# Reading a nanobody interface on a Sarcina DUF4176 protein

The surface this nanobody covers is a patch of strands and loops, where hydrophobic side chains lie among charged and polar ones. It belongs to a DUF4176 domain-containing protein from an unclassified Sarcina. All structures and binding effects here are computed, not measured.

Target sequence: MKYDRLLPIGSVIRIRGGKDLLMIMGCNQVNLQTRQLFDYSGVLYPTGYTDDHHVYIFDHDDIEAVYAVGYLDEESRAFQQEAVMENKKLRTGAMTVDELLGTGRSFDR

Starting nanobody: QVQLVESGGGLVQTGGSLRLSCAASGRTISDYTMGWFRQAPGKEREFVSSIDSSGRLPFYANSVKGRFTISRDNAKNTVYLQMNSLKAEDTAVYYCAAWDGTLIRPRTLAQVDYWGQGTQVTVSS

Computed backbone of the complex, before any changes:
């Protein structure tokens, strides 16, 4: 998996060594208590969201296989392009976690 | 508040197997992601494996995938690491660790909430 790309929300993936699949529900996810950035949040396939203890956070490099790619149209490609740019800025320090939170596009986990 | 105590380390020949156990006390591990790290002499402590609170999502470093199997028994408050096909490069002190139940792999060592004392694994030719 290339580290400079984010999968679309709705993608179904498997992490390294796992058998159960995750459905990606968010990207550029921030834990508000620790202020740590993660590439994704996901929930167990096929069950989906059940409670906050079963929303998992992980990075692109943790993904071993992609089973389905989320729906892509003009709107989602524009979102994804912006999300990838922000991810790069956050990883390089060109954007802070506080700046991301100020955009209103982050999700608390 | 959580104490983690590893056992099962020892001396083993290349190609051999060992099973590490990590007994937790003070609090149940049912809300934590549990995992294993290792530290070889002169090297940084490195991630080996993790398993989520439910036991459904094991995760492995590339260097051990296919050879090591992590499992947990929440009723016994214990985590296991079955190590097969051991190599000389697996020689290290192995540490049990616990952290946020939503985090599959810590990005930094500071994200680990609790560490065990470590158990030595030595793989000889």
């Amino acid at each position: 998996m290339k580290y400079d790309r984010l999968l679309p929300i709705g993608s179904v993936i498997r992490i390294r060594g796992g058998k159960d699949l995750l459905m990606i529900m968010g990207c550029n996810q921030v834990n508000l208590q620790t202020r740590q950035l993660f590439d994704y949040s996901g929930v167990l396939y096929p069950t989906g969201y059940t409670d906050d203890h079963h929303v998992y956070i992980f990075d692109h490099d943790d993904i071993e296989a992609v089973y389905a790619v989320g729906y892509l149209d003009e709107e989602s490609r524009a979102f994804q392009q912006e999300a990838v740019m922000e991810n790069k800025k956050l990883r390089t320090g060109a954007m802070t976690v506080d700046e991301l939170l100020g955009t209103g596009r982050s999700f608390d986990r | 508040q959580v104490q983690l105590v590893e056992s099962g380390g020892g001396l083993v020949q290349t190609g051999g197997s060992l099973r590490l156990s990590c007994a937790a006390s003070g609090r149940t591990i049912s809300d934590y992601t549990m995992g294993w790290f290792r530290q070889a002499p002169g090297k940084e402590r490195e991630f080996v494996s993790s398993i989520d609170s439910s036991g459904r999502l094991p995760f492995y470093a590339n260097s051990v995938k296919g050879r090591f199997t992590i499992s947990r028994d929440n009723a016994k408050n214990t985590v296991y690491l079955q190590m097969n096909s051991l190599k000389a490069e697996d020689t290290a002190v192995y540490y049990c660790a616990a952290w946020d139940g939503t985090l599959i792999r810590p990005r930094t060592l500071a994200q680990v909430d609790y560490w065990g004392q470590g158990t030595q694994v030595t793989v000889s030719s």

Numbering is sequential along each chain, rather than by an antibody scheme. The binder's CDR2 loop lies over target Ile15, Asp20, Leu22, Leu44 and Tyr56, while CDR3 pairs its backbone with target Ile57 and reaches Phe38, Asp59 and Asp62. Mutations are always in the binder, and each variant is made from, and compared with, the best design so far.

## 1. Leu57Phe+Arg107Lys

Does this pair weaken or strengthen the binder's grip?

Prediction: It weakens it greatly, so the starting design stays. Leu57 in CDR2 nestles among target Ile15, Asp20, Leu22, Leu44 and Tyr56, while Arg107 in CDR3 forms a salt bridge with target Asp59. The variant has no reliable modelled placement, so its contacts cannot be read.

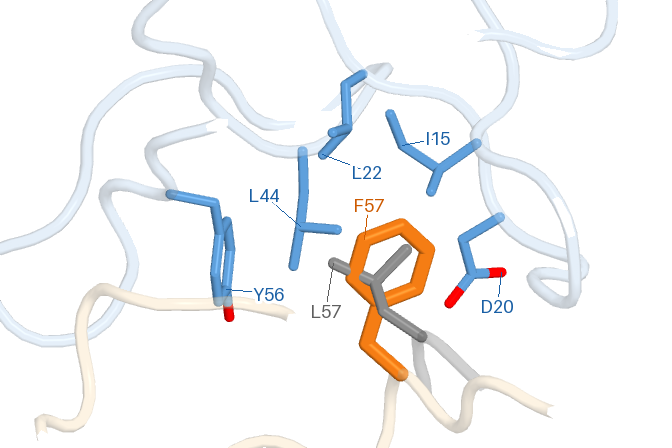
Leu57Phe beside target Ile15, Leu22, Leu44 and Tyr56, with the old side chain gray, the new one orange and target residues blue. The close-ups each come from a single predicted structure, whose polar contacts are dashed; some don't hold up in repeat predictions, and the text doesn't count them.

## 2. Leu57Phe+Thr102Ser

With these mutations, would the binder hold on more firmly?

Prediction: No, far less firmly. Thr102 in CDR3 bonds to target Ile57 through its backbone, as serine could, yet the placement is again uncertain. Suspicion falls on the recurring phenylalanine, perhaps too bulky for leucine's niche.

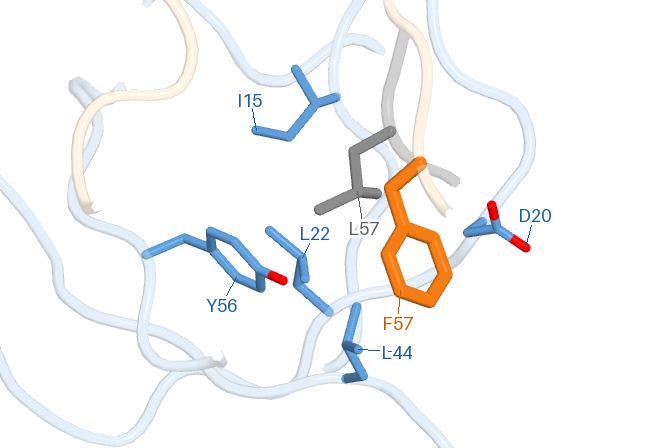
Leu57Phe with target Ile15, Asp20, Leu22, Leu44 and Tyr56.

## 3. Arg56Ser+Ile104Phe

Does this pair make the binder less effective?

Prediction: Yes, less effective. Serine gives up Arg56's salt bridge to target Asp20. In CDR3, Phe104 reaches target Leu22 but loses isoleucine's backbone bond to target Ile57. Added hydrophobic contact apparently cannot repay these polar losses.

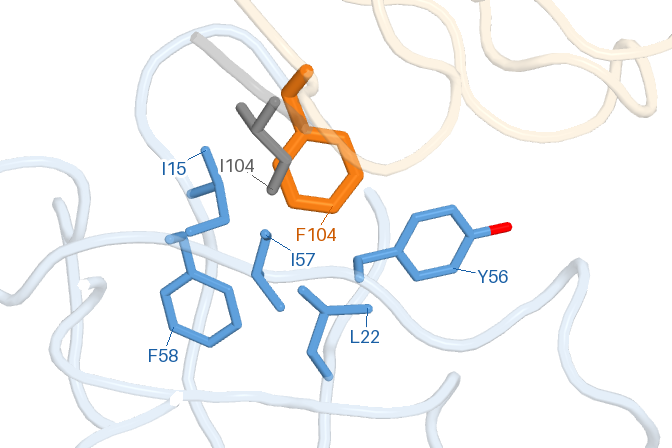
Ile104Phe with target Ile15, Leu22, Tyr56, Ile57 and Phe58.

## 4. Ile104Tyr+Arg105Lys

Does this combination help or hurt?

Prediction: Neither, and it is not kept. Tyr104 leaves target Tyr56, Ile57 and Phe58 and hydrogen-bonds to Asp62, while Lys105 loses arginine's salt bridges to target Asp59 and Asp62. The binder shifts, and new contacts around target Gly17, Gly18 and His54 may compensate.

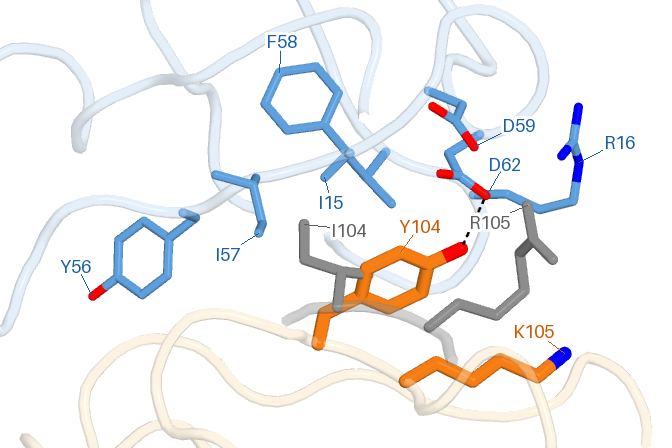
Ile104Tyr+Arg105Lys with target Ile15, Phe58, Asp59 and Asp62.

## 5. Thr102Ser+Leu103Phe

Would these mutations be worth keeping?

Prediction: Yes, binding improves greatly, and both carry forward. Ser102 retains the backbone bond to target Ile57 and adds a hydrogen bond to target Arg109. Phe103 covers target Phe38 and Ile57, as leucine did, and also reaches Asn31. Binder Arg107 settles against target Gln36 and Phe38. Either mutation could drive the gain.

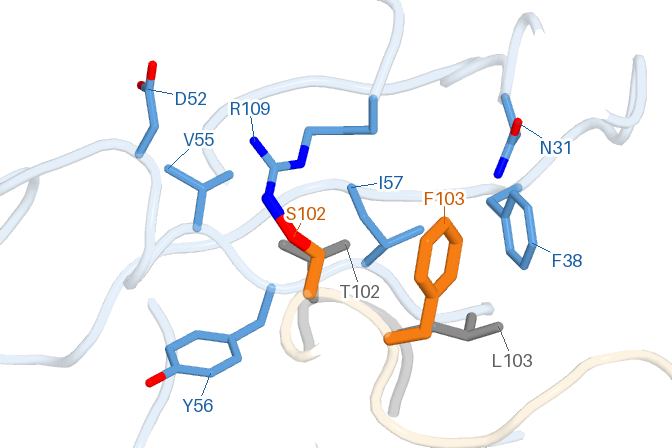
Thr102Ser+Leu103Phe with target Asn31, Phe38, Ile57 and Arg109.

## 6. Phe59Ser+Gly101Ser

Is this variant worth making for tighter binding?

Prediction: No, it probably binds much worse, with no dependable docking. Serine removes the CDR2 ring that rests on target Ile15, Arg16 and Asp62. Gly101 only grazes target Tyr56, but its flexibility may matter to CDR3.

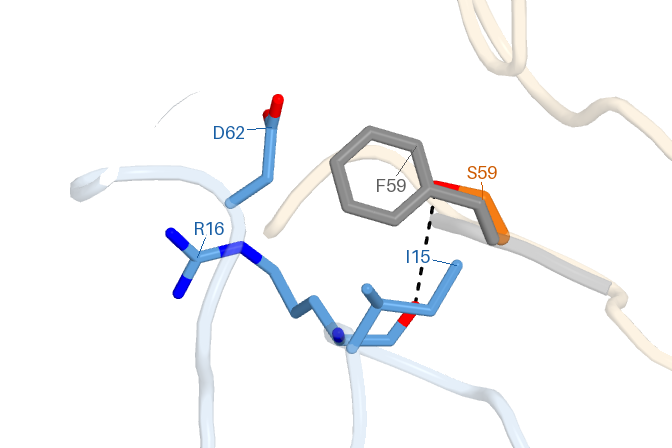
Phe59Ser with target Ile15, Arg16 and Asp62.

## 7. Arg105His+Gln111Ser

Is the grip weaker or stronger with this pair?

Prediction: Weaker. Shorter, mostly uncharged histidine trades the salt bridges to target Asp59 and Asp62 for a hydrogen bond to Asp62. Ser111 in CDR3 bonds to target Gln36, which glutamine only brushed, so the lost charge is the likelier cause.

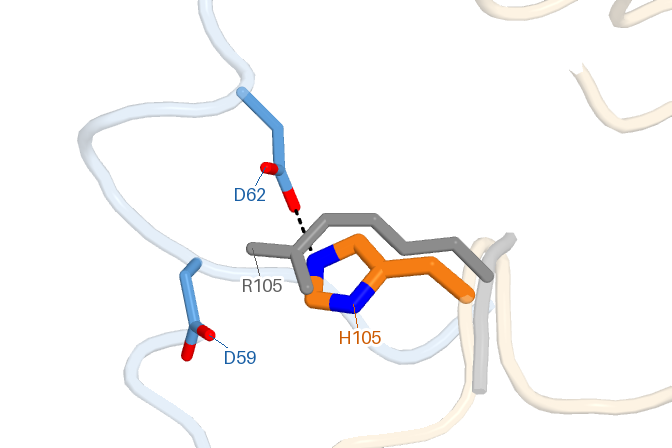
Arg105His with target Asp59 and Asp62.

## 8. Leu57Met+Ser102Phe

Would these substitutions give a firmer hold?

Prediction: No, a much looser one. Met57 keeps most of leucine's neighbours but loses target Leu44, as does binder Arg56. Phe102 spreads over target Asp52, Val55, Ile57 and Arg109, sacrificing serine's hydrogen bond to Arg109. Both changes may contribute.

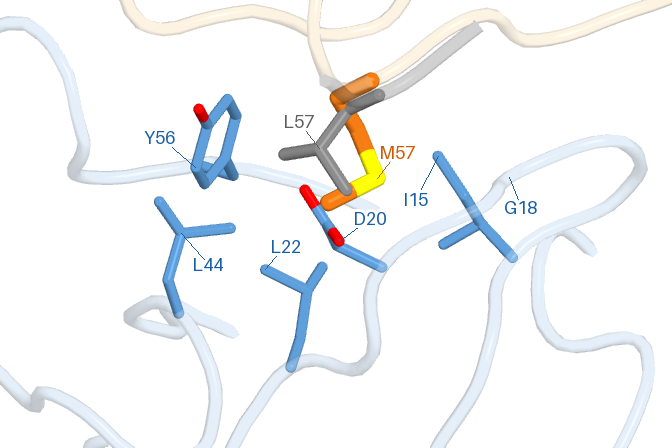
Leu57Met with target Ile15, Asp20, Leu22, Leu44 and Tyr56.

## 9. Pro58Tyr+Phe103Tyr

Do these tyrosines make the binder less effective?

Prediction: Yes, far less, and its position becomes uncertain. Pro58, against target Gly18 and Lys19, may hold CDR2 in shape. Tyr103 would bring a hydroxyl toward hydrophobic target Phe38 and Ile57, where it might lack a partner.

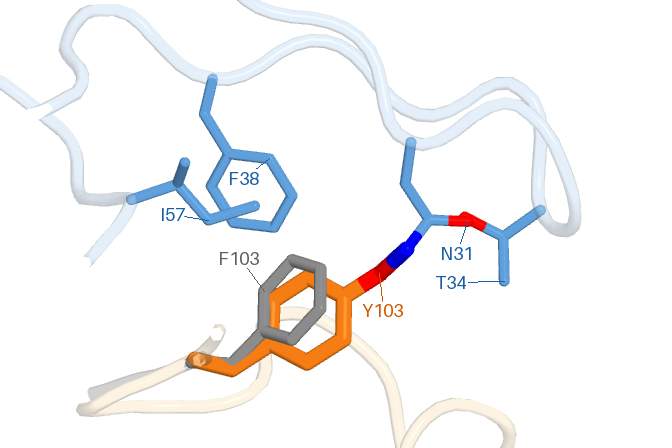
Phe103Tyr with target Asn31, Thr34, Phe38 and Ile57.

## 10. Arg56Gln+Phe59Asn

Do these amides help or hurt?

Prediction: They hurt badly, leaving no trustworthy model of the complex. Glutamine cannot reproduce Arg56's salt bridge to target Asp20, and asparagine is a small, polar substitute for the ring lying on target Ile15 and Arg16.

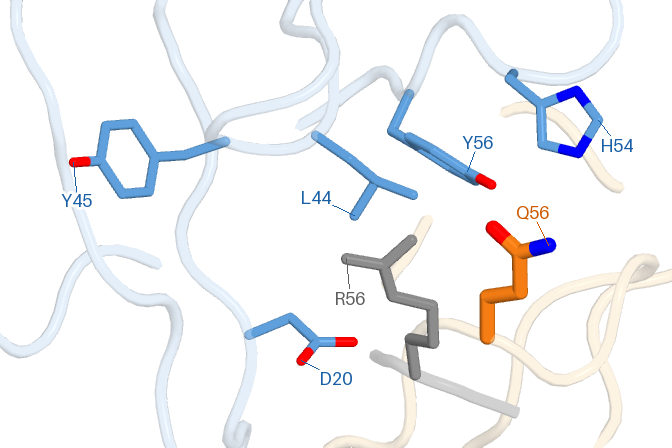
Arg56Gln with target Asp20, Leu44 and Tyr56.

## 11. Ile104Val+Arg107Lys

Would this pair be worth adopting?

Prediction: Not especially; binding barely changes, and the pair is set aside. Val104 loses target Tyr56 but keeps Ile15, Phe58 and the backbone bond to Ile57. Lys107 reproduces arginine's contacts, including the bond to target Leu37's backbone and the Asp59 salt bridge. This points to Leu57Phe as the trouble in variant 1.

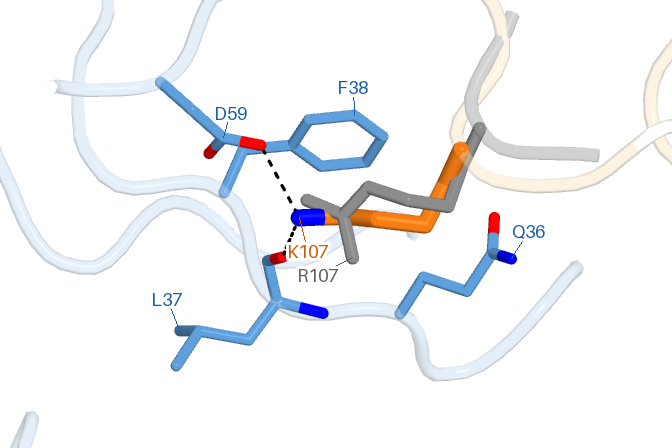
Arg107Lys with target Gln36, Leu37, Phe38 and Asp59.

## 12. Leu57Asn+Phe103Tyr

If tighter binding is the goal, is this variant worth synthesizing?

Prediction: No, it probably binds far worse, and no convincing arrangement emerges. Asparagine would put a polar amide among target Ile15, Leu22 and Leu44. Tyr103 has now appeared in two poor variants, though always with another suspect.

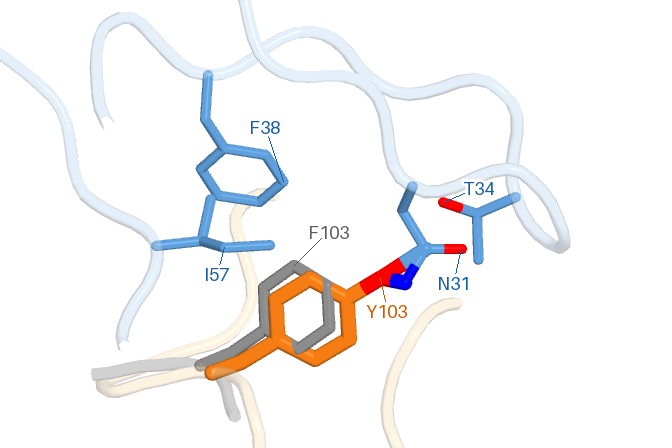
Phe103Tyr beside target Asn31, Phe38 and Ile57.

## 13. Phe103Ile+Arg107Lys

Do these mutations weaken or strengthen the grip?

Prediction: They strengthen it, and both join Ser102 in the best design so far. Ile103 releases target Asn31 but still covers Phe38 and Ile57, and Lys107 keeps its bonds to target Leu37 and Asp59. Binder Asp100 now hydrogen-bonds to target Asn31, and Gln111 rests on target Thr34 and Gln36. Replacing the ring may let CDR3 seat better, though neither mutation is tested alone.

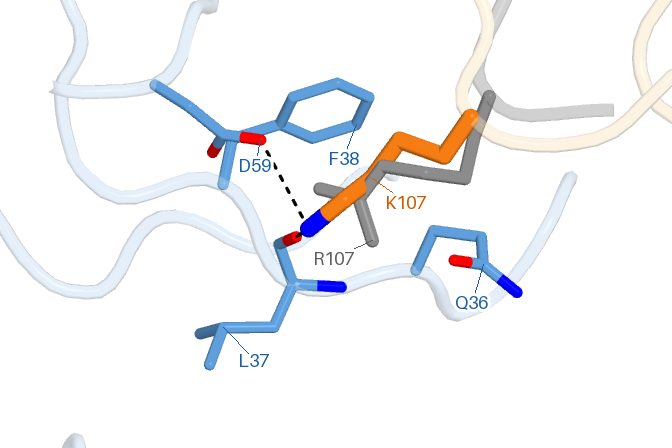
Arg107Lys against target Leu37, Phe38 and Asp59.

## 14. Leu57Phe+Pro58Ala

Would the binder hold more firmly with this CDR2 pair?

Prediction: No, much less firmly, with no credible placement. Pro58 now only skims target Ile15 through Gly18, though alanine could loosen the loop. Phe57 has fared poorly with three different partners, reinforcing the inference that its ring does not fit.

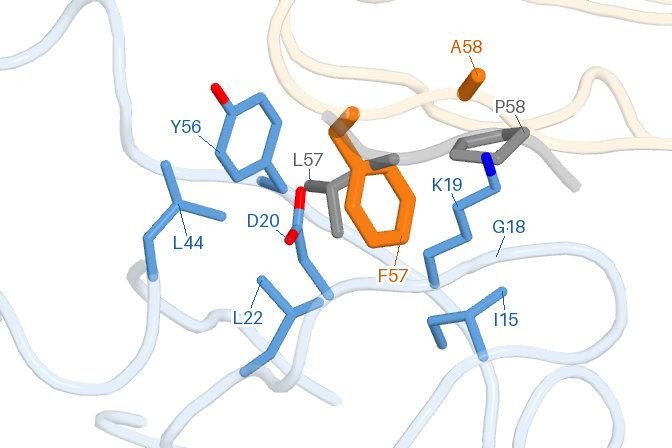
Leu57Phe+Pro58Ala with target Ile15, Gly18, Leu22, Leu44 and Tyr56.

## 15. Phe59Val+Asp100Leu

Is the binder less effective with these substitutions?

Prediction: Yes, markedly. Val59 touches target Ile15 but no longer Arg16 or Asp62, and neighbouring framework residue Tyr60 loses its backbone bonds to target Arg16. Leu100 swaps the hydrogen bond to target Asn31 for contact with Gln33. The ring at 59 may help support the adjacent backbone pairing.

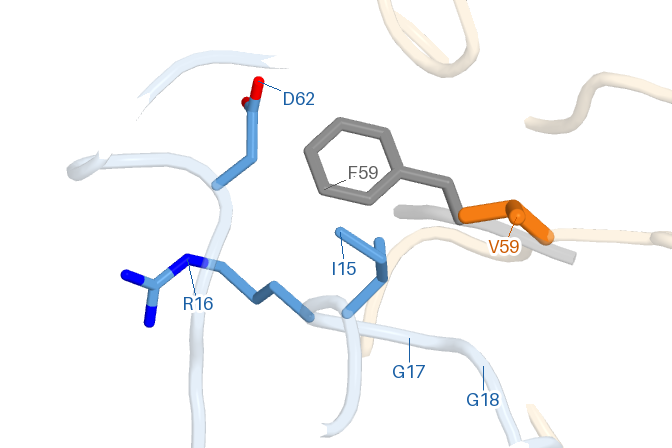
Phe59Val with target Ile15, Arg16 and Asp62.

## 16. Leu57Ile+Gln111Ser

Does this pair help or hurt?

Prediction: Neither, so it is not adopted. The binder's new isoleucine loses target Asp20 and Leu22 but holds Ile15, Leu44 and Tyr56, suggesting that a branched side chain of leucine's size suffices. Ser111 exchanges packing against target Thr34 and Gln36 for a hydrogen bond to Gln36.

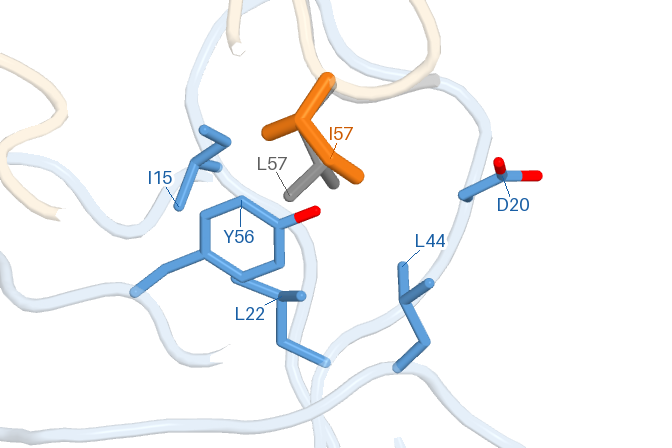
Leu57Ile with target Ile15, Asp20, Leu22, Leu44 and Tyr56.

## 17. Asp52Phe+Arg56Asp

Would these CDR2 changes be worth keeping?

Prediction: No, binding declines sharply. Binder Phe52 still touches target Tyr56 but cannot hydrogen-bond to it as aspartate did. Asp56 replaces the salt bridge to target Asp20 with a like charge, probably repelling it. Binder Leu57 also loses target Asp20 and Leu44.

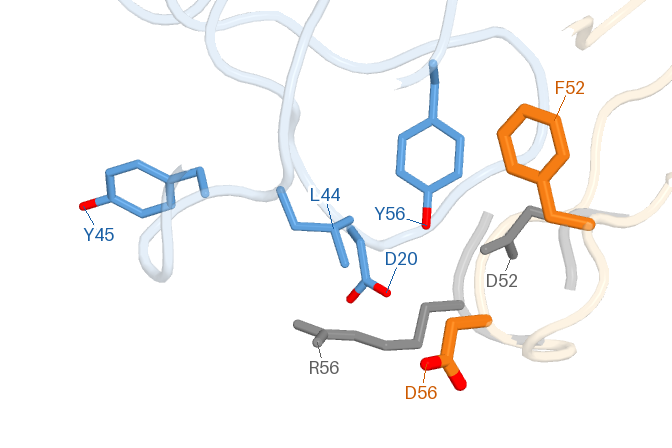
Asp52Phe+Arg56Asp with target Asp20, Leu44 and Tyr56.

## 18. Asp100Gly+Lys107Arg

Is this variant worth making for a tighter hold?

Prediction: No, it probably binds worse. Glycine forfeits the hydrogen bond to target Asn31. Arg107 keeps lysine's contacts but comes near the like-charged target Arg91. Either could explain the decline.

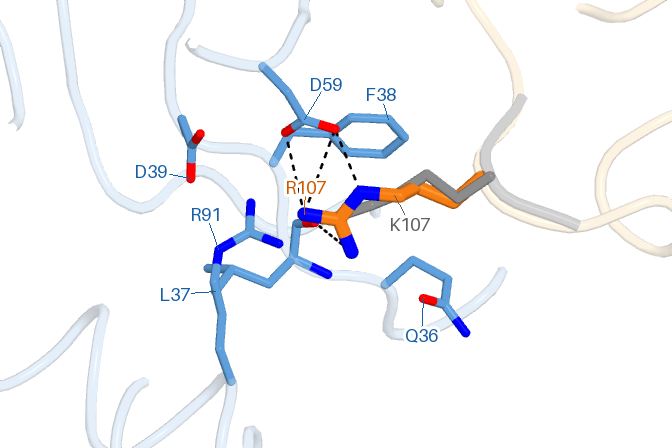
Lys107Arg with target Leu37, Phe38, Asp59 and Arg91.

## 19. Ser102Trp+Gln111Tyr

Do these aromatic residues weaken or strengthen the grip?

Prediction: They weaken it. Trp102 keeps serine's backbone bond, adds one to the backbone of target Asp52 and lies across target Val55 and Arg109. Tyr111 retains glutamine's neighbours, target Thr34 and Gln36. Binder Arg56 loses its packing against target Asp20, but the contacts do not clearly explain the drop.

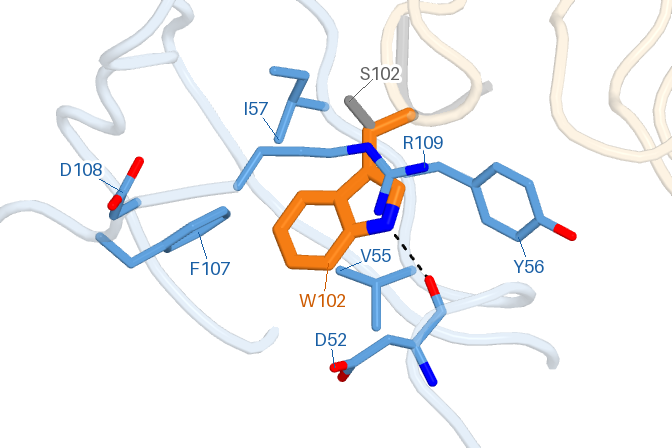
Ser102Trp with target Asp52, Val55, Ile57 and Arg109.

## What this target wants

The best design overall is variant 13, carrying Thr102Ser+Leu103Ile+Arg107Lys relative to the start. It is predicted to bind far better, with a confidently modelled interface.

Final nanobody: QVQLVESGGGLVQTGGSLRLSCAASGRTISDYTMGWFRQAPGKEREFVSSIDSSGRLPFYANSVKGRFTISRDNAKNTVYLQMNSLKAEDTAVYYCAAWDGSIIRPKTLAQVDYWGQGTQVTVSS

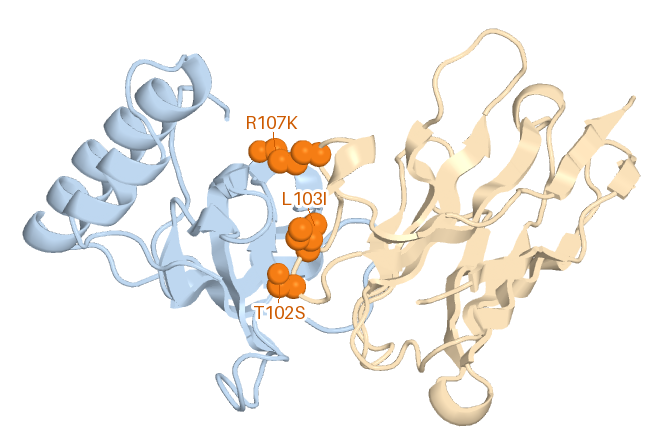
The final complex, with the target pale blue, the binder pale orange and side chains that differ from the start as orange spheres.

Because mutations came in pairs, single-position preferences are inferences. In CDR2, the predictions favor Asp52 bonding to target Tyr56, positive Arg56 facing target Asp20, and leucine or isoleucine at 57 against target Ile15 and Leu44. They also favor retaining Pro58 and the Phe59 ring, beside the framework's Tyr60 backbone bonds to target Arg16.

In CDR3, they favor Asp100 for target Asn31, a small serine at 102, and hydrophobic isoleucine at 103 over target Phe38 and Ile57. Isoleucine or valine at 104 preserves backbone pairing with target Ile57, although tyrosine is tolerated in a shifted arrangement. Arg105 and Lys107 supply positive charge for the acidic patch of target Asp59 and Asp62, while position 111 accepts glutamine or serine.

The predictions argue against losing the charge at binder position 56, placing phenylalanine, methionine or asparagine at 57, shrinking 59, and introducing large rings at 102 or tyrosine at 103. Overall, they favor compact hydrophobic side chains and intact polar pairings over added bulk.